A glutamine just past the end of a helix stood out in the site on the target, a polymerase nucleotidyl transferase domain-containing protein from Bacillota. Around it lay the acidic side chains of that helix, a nonpolar patch on another helix, and exposed loops. The binder was an antibody Fv.

Target sequence: MQKQVYSIDEIRKIVTPIAKQHGVDKVFLFGSYARGDATPASDVDLYVDAPKLRGLFALGGLYADLEDALQKSIDVVTTGSLKYNKDKAFLENLRKDRVLLYELS

Starting Fv: VH: EVQLVQSGAEVKKPGESLKISCKGSGYGFTHNPVGWVRQMPGKGLEWMGYILSLTDLTRYSEKFKVQVTISADKSISTAYLQWSSLKASDTAMYYCARRPRYSGPDRGNFVWGQGTLVTVSS VL: DIVMTQTPLSLSVTPGQPASISCRSSQSVVASNGKTLLHWYLQKPGQSPQLLIYEASNRASGVPDRFSGSGSGTDFTLKISRVEAEDVGVYYCMQSLVITGTFGQGTKVEIK

The predicted pose of the binder on its target:
Amino acid sequence: MQKQVYSIDEIRKIVTPIAKQHGVDKVFLFGSYARGDATPASDVDLYVDAPKLRGLFALGGLYADLEDALQKSIDVVTTGSLKYNKDKAFLENLRKDRVLLYELS
Amino acid sequence: EVQLVQSGAEVKKPGESLKISCKGSGYGFTHNPVGWVRQMPGKGLEWMGYILSLTDLTRYSEKFKVQVTISADKSISTAYLQWSSLKASDTAMYYCARRPRYSGPDRGNFVWGQGTLVTVSS
Amino acid sequence: DIVMTQTPLSLSVTPGQPASISCRSSQSVVASNGKTLLHWYLQKPGQSPQLLIYEASNRASGVPDRFSGSGSGTDFTLKISRVEAEDVGVYYCMQSLVITGTFGQGTKVEIK
């Protein structure tokens, strides 16, 4: 039976070609989808390591493509944005709970 | 402009196979799912399922999961709905609909094909 | 899947009189960004469905202001302040929170 929410494997399948098209180095899933407690209303939370993507338009294009394909809101945290994040509990939980979806080889 | 153009009406006999098509234009076909909707004569609209052609990921409503096959050929921006063996109860109007861009402002504005009437009778 | 229930299923209205259609969802249709993914469509005889109201209360482009939508969470209403002959058809609510989406049963609106 297909569930009301995506599985991690379904999210990986959708994210992988889009991350590749945009030149992303790594994508991790975190939050409720990574924990297995997502609901139909949940965001898809992604940590994106993409040093080659510069500026608002490059990131905005990635955002739009991911949301259109998933048909869900996403929340994207980048490696650049993490440099300025001082919430140690958030950073620790991100490191502990994340699931690798895509890595450039 | 965004358009979905469906293949023409079909008159078939029970037991025959059928594949109908929906060609999309004017948008990012591969990155936006296309869904199929059945409307039996005198009845309401029912979502059958959808496909994201970027990955061929398909999802079906439970009612239709084993009754039809949804597929796509992204090289020609075309989605398909297919029966291996038609029944008289498959007589219906079938619409394709492109889901709206989620990143856009109008998340309820599906774009609809003109419909394909399928008639299955002896 | 989310079940959408419309009442009434049929409505016969004298021209110029108001009409009201109810839609109830089996689960909340509110997305994480606070948007309510409940929409209203009209299917006129012989036509594809056309969008009237998106996200519970926003009129689609070109829709007359006699159409209005309201509600929240699981209970929604479409109102037509003065029914005209061109409003004849079947009205559907539809949720888009759970992919694939779900329609209500439809409400047929006729002129007396």

All structures and binding effects here, however plausible, were predicted rather than measured. Numbering is sequential along each chain; antibody residues are marked VH or VL, and unmarked ones, such as that glutamine, Q71, belong to the target. Each variant was made from the best design so far, called the baseline.

## Variant 1: CDR-H3

Carrying VH P100→W, the modelled complex appeared far less stable than the baseline. The proline had hydrogen-bonded to Q71 through its backbone, and the variant could not be placed reliably on the target. Tryptophan offers the same carbonyl, so the proline ring may have mattered for shaping the loop that presented it.

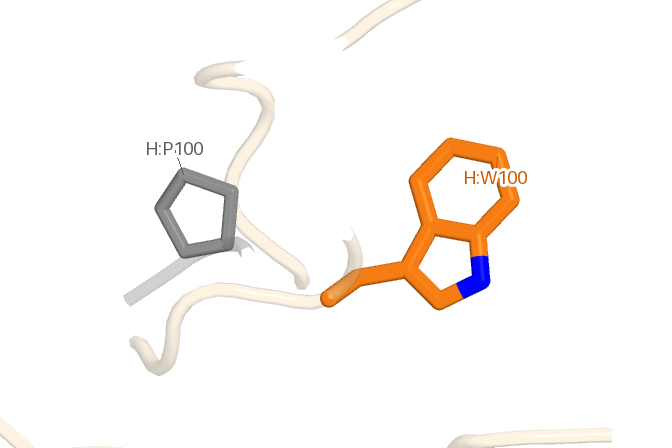
VH P100→W is laid onto the baseline pose, old side chain gray and new orange, with no target residue (blue in other close-ups) near enough to draw. In every panel, a dashed line is a polar contact in that particular model; a bond that most other predictions lack is treated as absent in the text.

## Variant 2: CDR-H2 and CDR-L3

VH R59→N/VL L97→R was predicted to be a far worse binder. VH R59 had formed a salt bridge with E10, touched Q2 and hydrogen-bonded to the backbone of K3 and V5, while VL L97 had rested against P40 and A41. No dependable structure emerged. Asparagine lacks arginine's reach and charge, and arginine is a poor match for a small nonpolar surface, so either mutation could have been responsible.

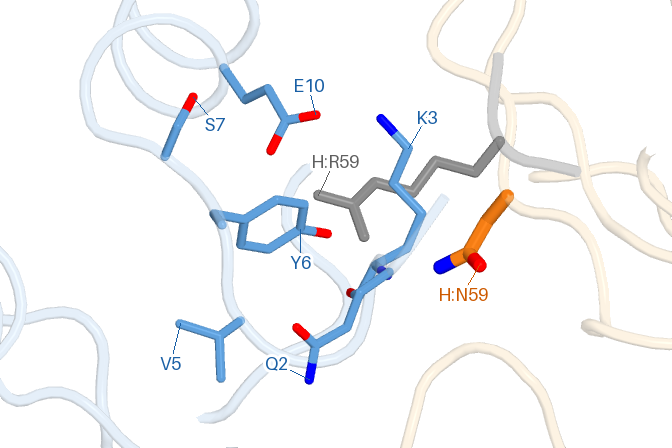
VH R59→N is shown with target Q2, K3, V5, Y6 and E10.

## Variant 3: CDR-H3 and CDR-L1

The VH Y102→T/VL S32→P variant was computed to bind far less tightly than the baseline. The tyrosine had lain across E67, Q71, K72 and S73, hydrogen-bonding to the S73 backbone and, through its own backbone, to D68. The serine had bonded to D43 and, main chain to main chain, to A41. The new arrangement was uncertain, but threonine was probably too short to span that surface, and proline has neither a hydroxyl nor a backbone NH.

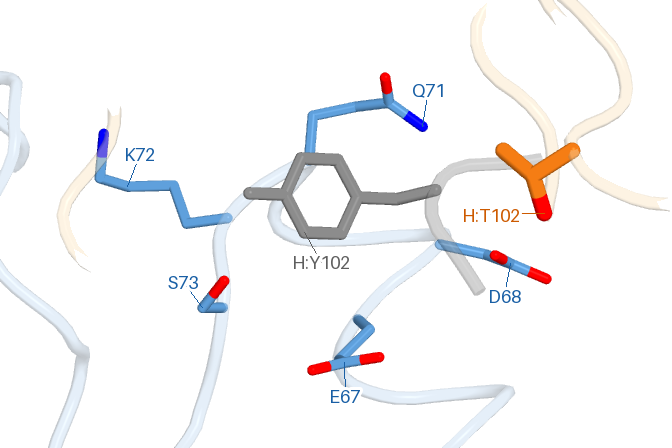
VH Y102→T is overlaid on the baseline pose beside target E67, D68, Q71, K72 and S73.

## Variant 4: CDR-H2 and CDR-H3

With VH L57→Y/VH S103→V, predicted binding deteriorated sharply. The leucine had sat against E10 and I14; the serine had touched A64 and bonded to D68 through its backbone. No trustworthy binding geometry was found. An aromatic ring or a branched valine might have crowded the helix facing it, but their effects could not be separated.

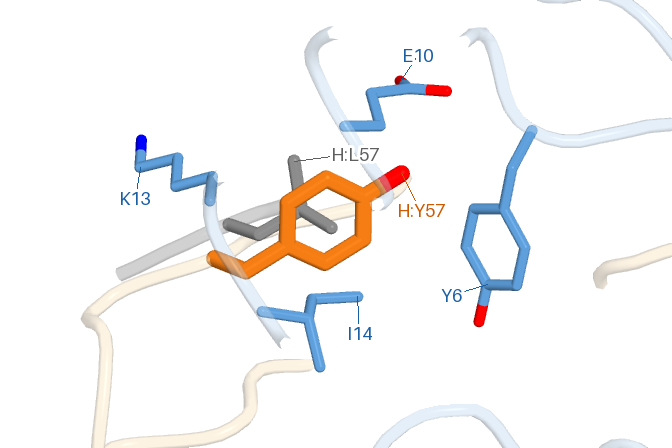
VH L57→Y is superimposed on the baseline pose near target Y6, E10, K13 and I14.

## Variant 5: CDR-H3 and CDR-L1

VH S103→Y/VL Q27→N, placed in the baseline, shifted modelled binding very unfavorably and left the pose unresolved. VL Q27 had made no steady contact with the target, so suspicion fell on the tyrosine, which put a large ring where serine had fitted beside A64 and D68. An indirect effect of the VL mutation remained possible.

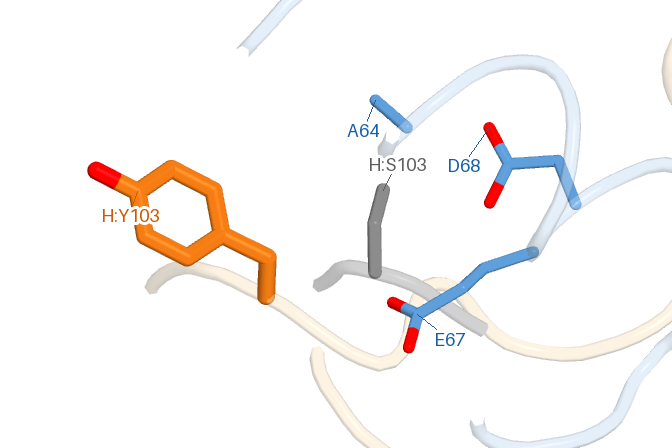
VH S103→Y is laid onto the baseline pose with target A64, E67 and D68.

## Variant 6: CDR-H2 and CDR-H3

With VH T58→A/VH Y102→A, the computed complex looked much less stable than the baseline, and its geometry was unreliable. VH T58 had bonded to Q2 through its backbone, which alanine could in principle still do. The likelier cost was removal of the tyrosine ring and hydroxyl from the surface between E67 and S73.

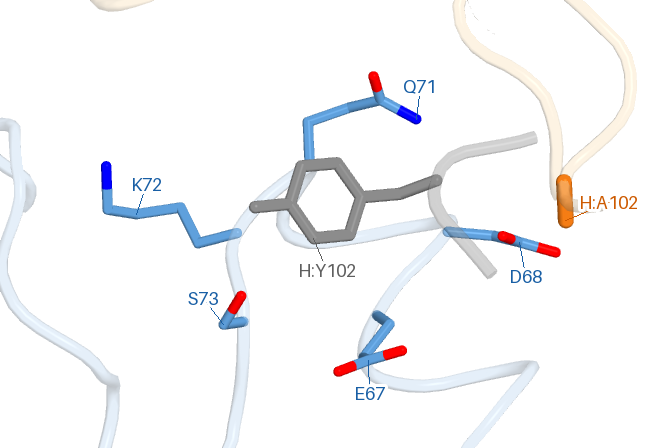
VH Y102→A is overlaid on the baseline pose among target E67, D68, Q71, K72 and S73.

## Variant 7: CDR-L3

VL I99→P was predicted to make a worse binder. The isoleucine had leaned on the ring of Y6, and the proline's contacts could not be assigned with confidence. Proline offers less nonpolar reach and restricts the backbone, so it may have withdrawn from Y6, bent the loop, or both.

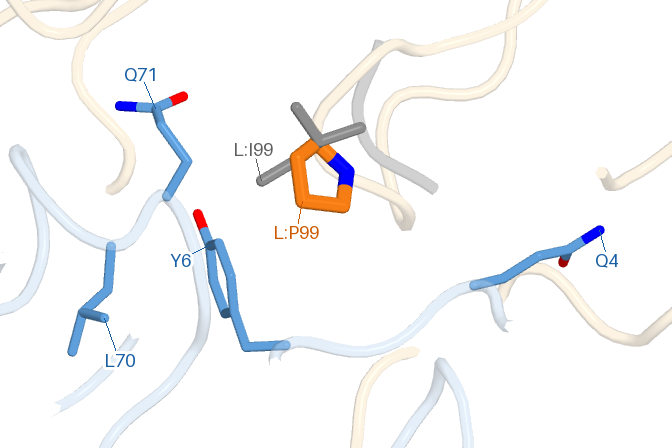
VL I99→P is shown with target Q4, Y6, L70 and Q71.

## Variant 8: CDR-H3 and CDR-L3

The VH Y102→E/VL L97→I variant was expected to hold the target far less tightly, and no convincing pose was obtained. Isoleucine preserved the nonpolar character facing P40 and A41, though with different branching. Glutamate replaced the tyrosine ring with a negative charge near E67 and D68, making repulsion a plausible but unproven cause.

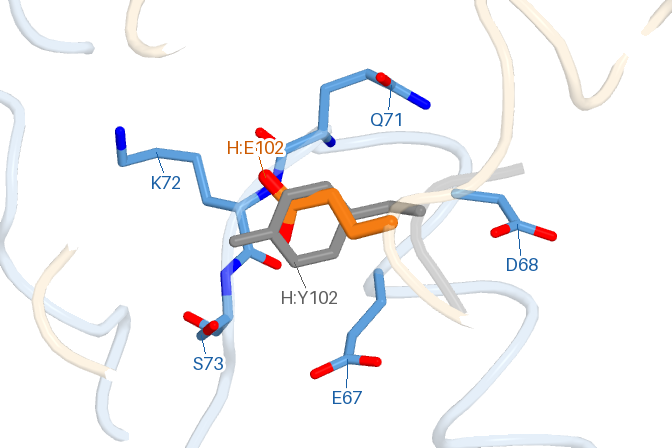
VH Y102→E is set on the baseline pose beside target E67, D68, Q71, K72 and S73.

## Variant 9: CDR-H2

For VH L52→Q/VH L54→N, computed binding fell far below the baseline. VH L52 had covered I14 and A69, and VH L54 had covered P17 and I18. The variant's placement was doubtful, but polar amides would be expected to bury poorly there, giving up water for side chains that offer no hydrogen bonds in return.

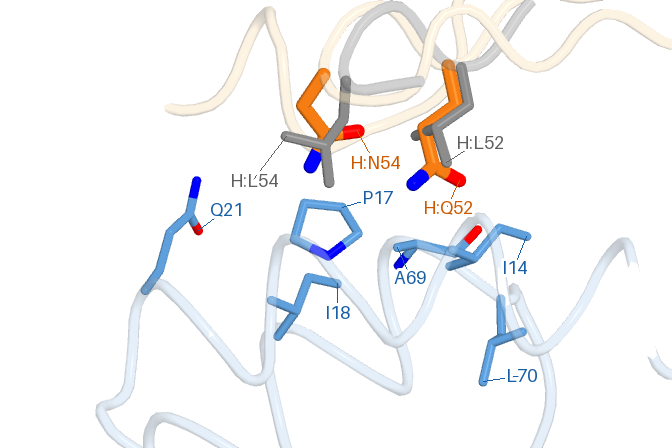
VH L52→Q/VH L54→N is laid onto the baseline pose near target I14, P17, I18 and A69.

## Variant 10: CDR-H2

VH L54→P left predicted binding about where it was. Proline kept the contact with P17 but gave up I18; elsewhere, VH L52 lost A69 and VH N32 came against D68. A smaller nonpolar residue thus seemed tolerable, perhaps because the loops readjusted. The starting design remained the baseline.

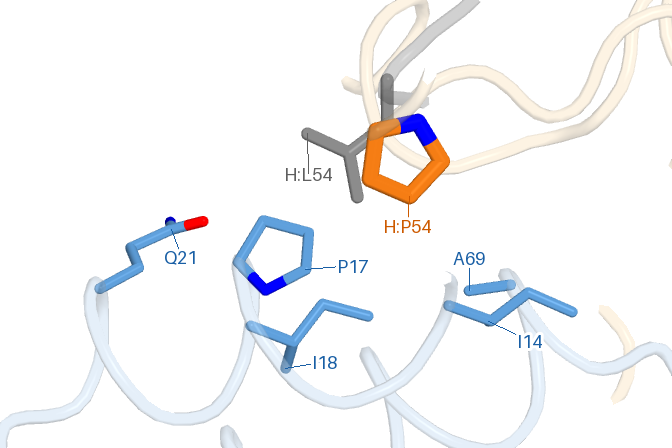
VH L54→P is shown with target I14, P17, I18, Q21 and A69.

## Variant 11: CDR-H3

Carrying VH Y102→R, the modelled complex appeared more stable, and this variant became the baseline. Arginine kept the contact with E67 and the backbone bond to D68, and hydrogen-bonded to S73, although the ring's packing against Q71, K72 and S73 was gone. No salt bridge was seen, but a long, positive hydrogen-bond donor probably suited the acidic surroundings. That reading also fitted the poor results of the pairs containing threonine, alanine or glutamate here.

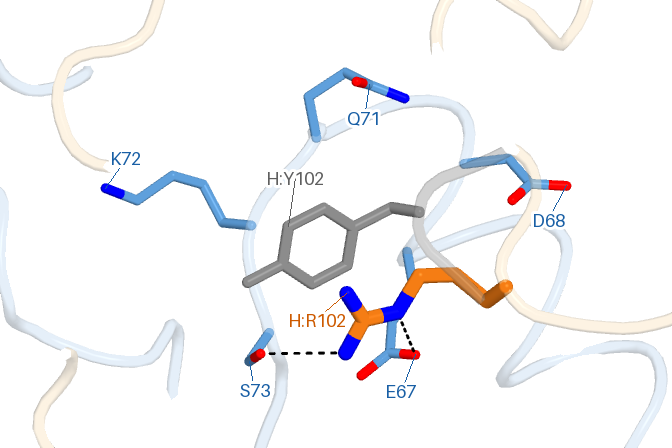
VH Y102→R is shown with target E67, D68, Q71, K72 and S73.

## Variant 12: CDR-H2

VH L57→W was predicted to be a far worse binder. In this baseline the leucine touched only I14, whereas tryptophan also reached E10 and K13, and VH T55 gained P17. However, VH H31 lost its main-chain hydrogen bond to A69. The large ring may have displaced the antibody even while touching more of the helix, consistent with the earlier pair that put tyrosine here.

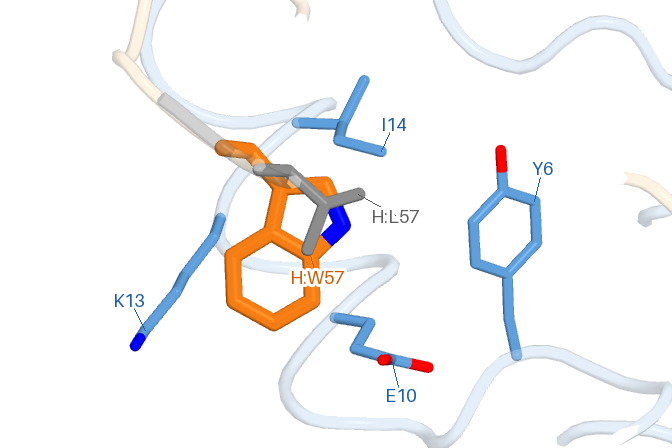
VH L57→W appears beside target Y6, E10, K13 and I14.

## Variant 13: CDR-H2 and CDR-L3

The VH L57→I/VL I99→M variant was computed to bind about as tightly as the baseline and was not retained. VH I57 added E10 and K13 to the I14 contact, and VH T55 also met I14, while VL M99 exchanged V5 and Y6 for Q4. Either both conservative mutations were tolerated, or a gain at one offset a loss at the other.

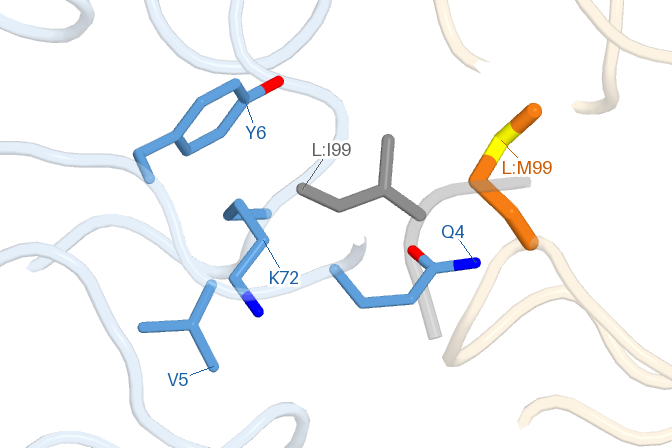
VL I99→M is shown with target Q4, V5, Y6 and K72.

## Variant 14: CDR-L1

With VL A31→V/VL S32→T, predicted binding persisted essentially unchanged, and the baseline stood. Valine settled against A41, which alanine had only grazed. Threonine kept the main-chain bond to A41 but lost the serine's side-chain bonds to A41 and D43. Those bonds may have been worth little in competition with water, or the added packing may have compensated.

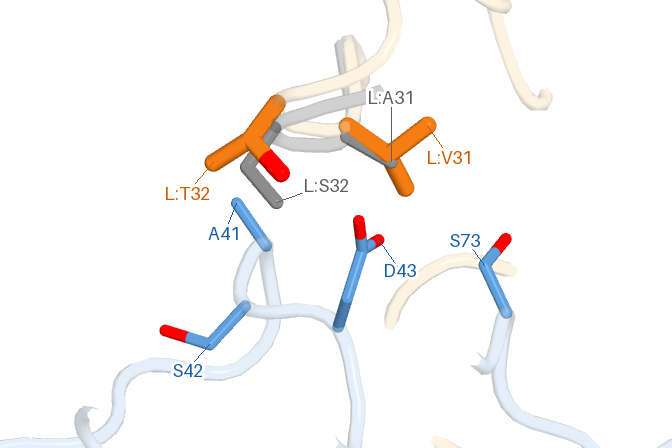
VL A31→V/VL S32→T appears with target A41, S42, D43 and S73.

## Variant 15: CDR-H2 and CDR-L1

VH T55→A/VL S32→N shifted modelled binding favorably, and both mutations joined the baseline. Alanine touched K13 and I14, where threonine had met only K13. Asparagine retained the main-chain bond to A41 and lay against that residue, without the serine's side-chain bonds. VH H31 meanwhile lost its I18 contact and its bond to A69. The smaller alanine may have let CDR-H2 sit closer, but these mixed changes did not clearly explain the gain or assign it to either mutation.

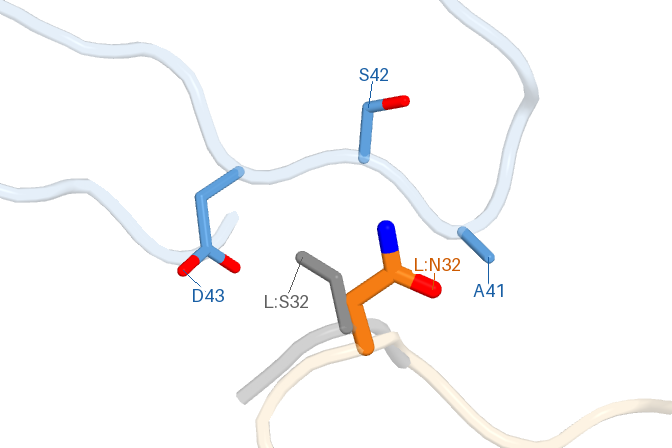
VL S32→N is shown with target A41, S42 and D43.

## Variant 16: CDR-H1 and CDR-L3

Carrying VH N32→L/VL I99→L, the computed complex appeared more stable than the baseline, and both mutations were kept. VH L32 rested against D68, which the asparagine had scarcely reached. VL L99 held on to Y6 and extended to Q71 and K72, while VH H31 lost contact with D65. Better filling of the space around the helix end was a reasonable explanation, though neither leucine was tested alone.

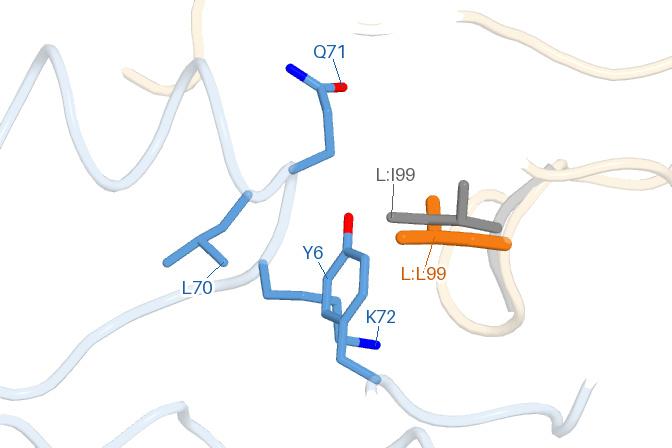
VL I99→L is shown with target Y6, L70, Q71 and K72.

## What the predictions favored

Variant 16 was the best design overall, with predicted binding far better than at the start. It carried VH N32→L/VH T55→A/VH Y102→R/VL S32→N/VL I99→L.

Final Fv: VH: EVQLVQSGAEVKKPGESLKISCKGSGYGFTHLPVGWVRQMPGKGLEWMGYILSLADLTRYSEKFKVQVTISADKSISTAYLQWSSLKASDTAMYYCARRPRRSGPDRGNFVWGQGTLVTVSS VL: DIVMTQTPLSLSVTPGQPASISCRSSQSVVANNGKTLLHWYLQKPGQSPQLLIYEASNRASGVPDRFSGSGSGTDFTLKISRVEAEDVGVYYCMQSLVLTGTFGQGTKVEIK

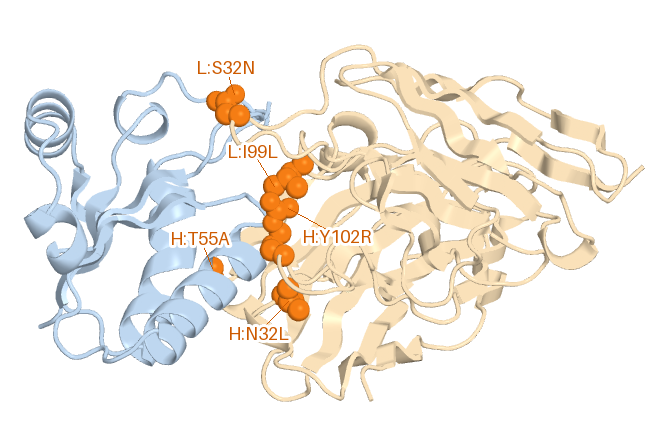
The final complex is shown with the target pale blue, the antibody pale orange and side chains that differ from the start as orange spheres.

At the acidic helix end, the predictions favored long, positive hydrogen-bond donors. VH R101 formed a salt bridge with D68, and VH R102, the only gain traced to a single mutation, stretched from E67 to S73. Q71 was held by VH R99 and the backbone of VH P100, with VH P33 alongside and VH L32 against nearby D68.

Elsewhere they favored small or medium aliphatic side chains: VH L52, VH L54, VH A55 and VH L57 over the patch around I14, P17 and I18, and VL L97, VL V98 and VL L99 against the loops bearing P40, A41 and Y6. VH R59 supplied the charge partner for E10. At VL position 32, serine, threonine and asparagine all preserved the main-chain bond to A41.

The predictions disfavored tryptophan at VH positions 57 and 100 and proline at VL position 99. On the weaker evidence of paired mutations, they also disfavored short or acidic residues at VH 102, added bulk at VH 103, amides over the nonpolar patch, loss of VH R59, arginine at VL 97 and proline at VL 32. Matching size and charge to each part of the site appeared to matter more than touching more of it.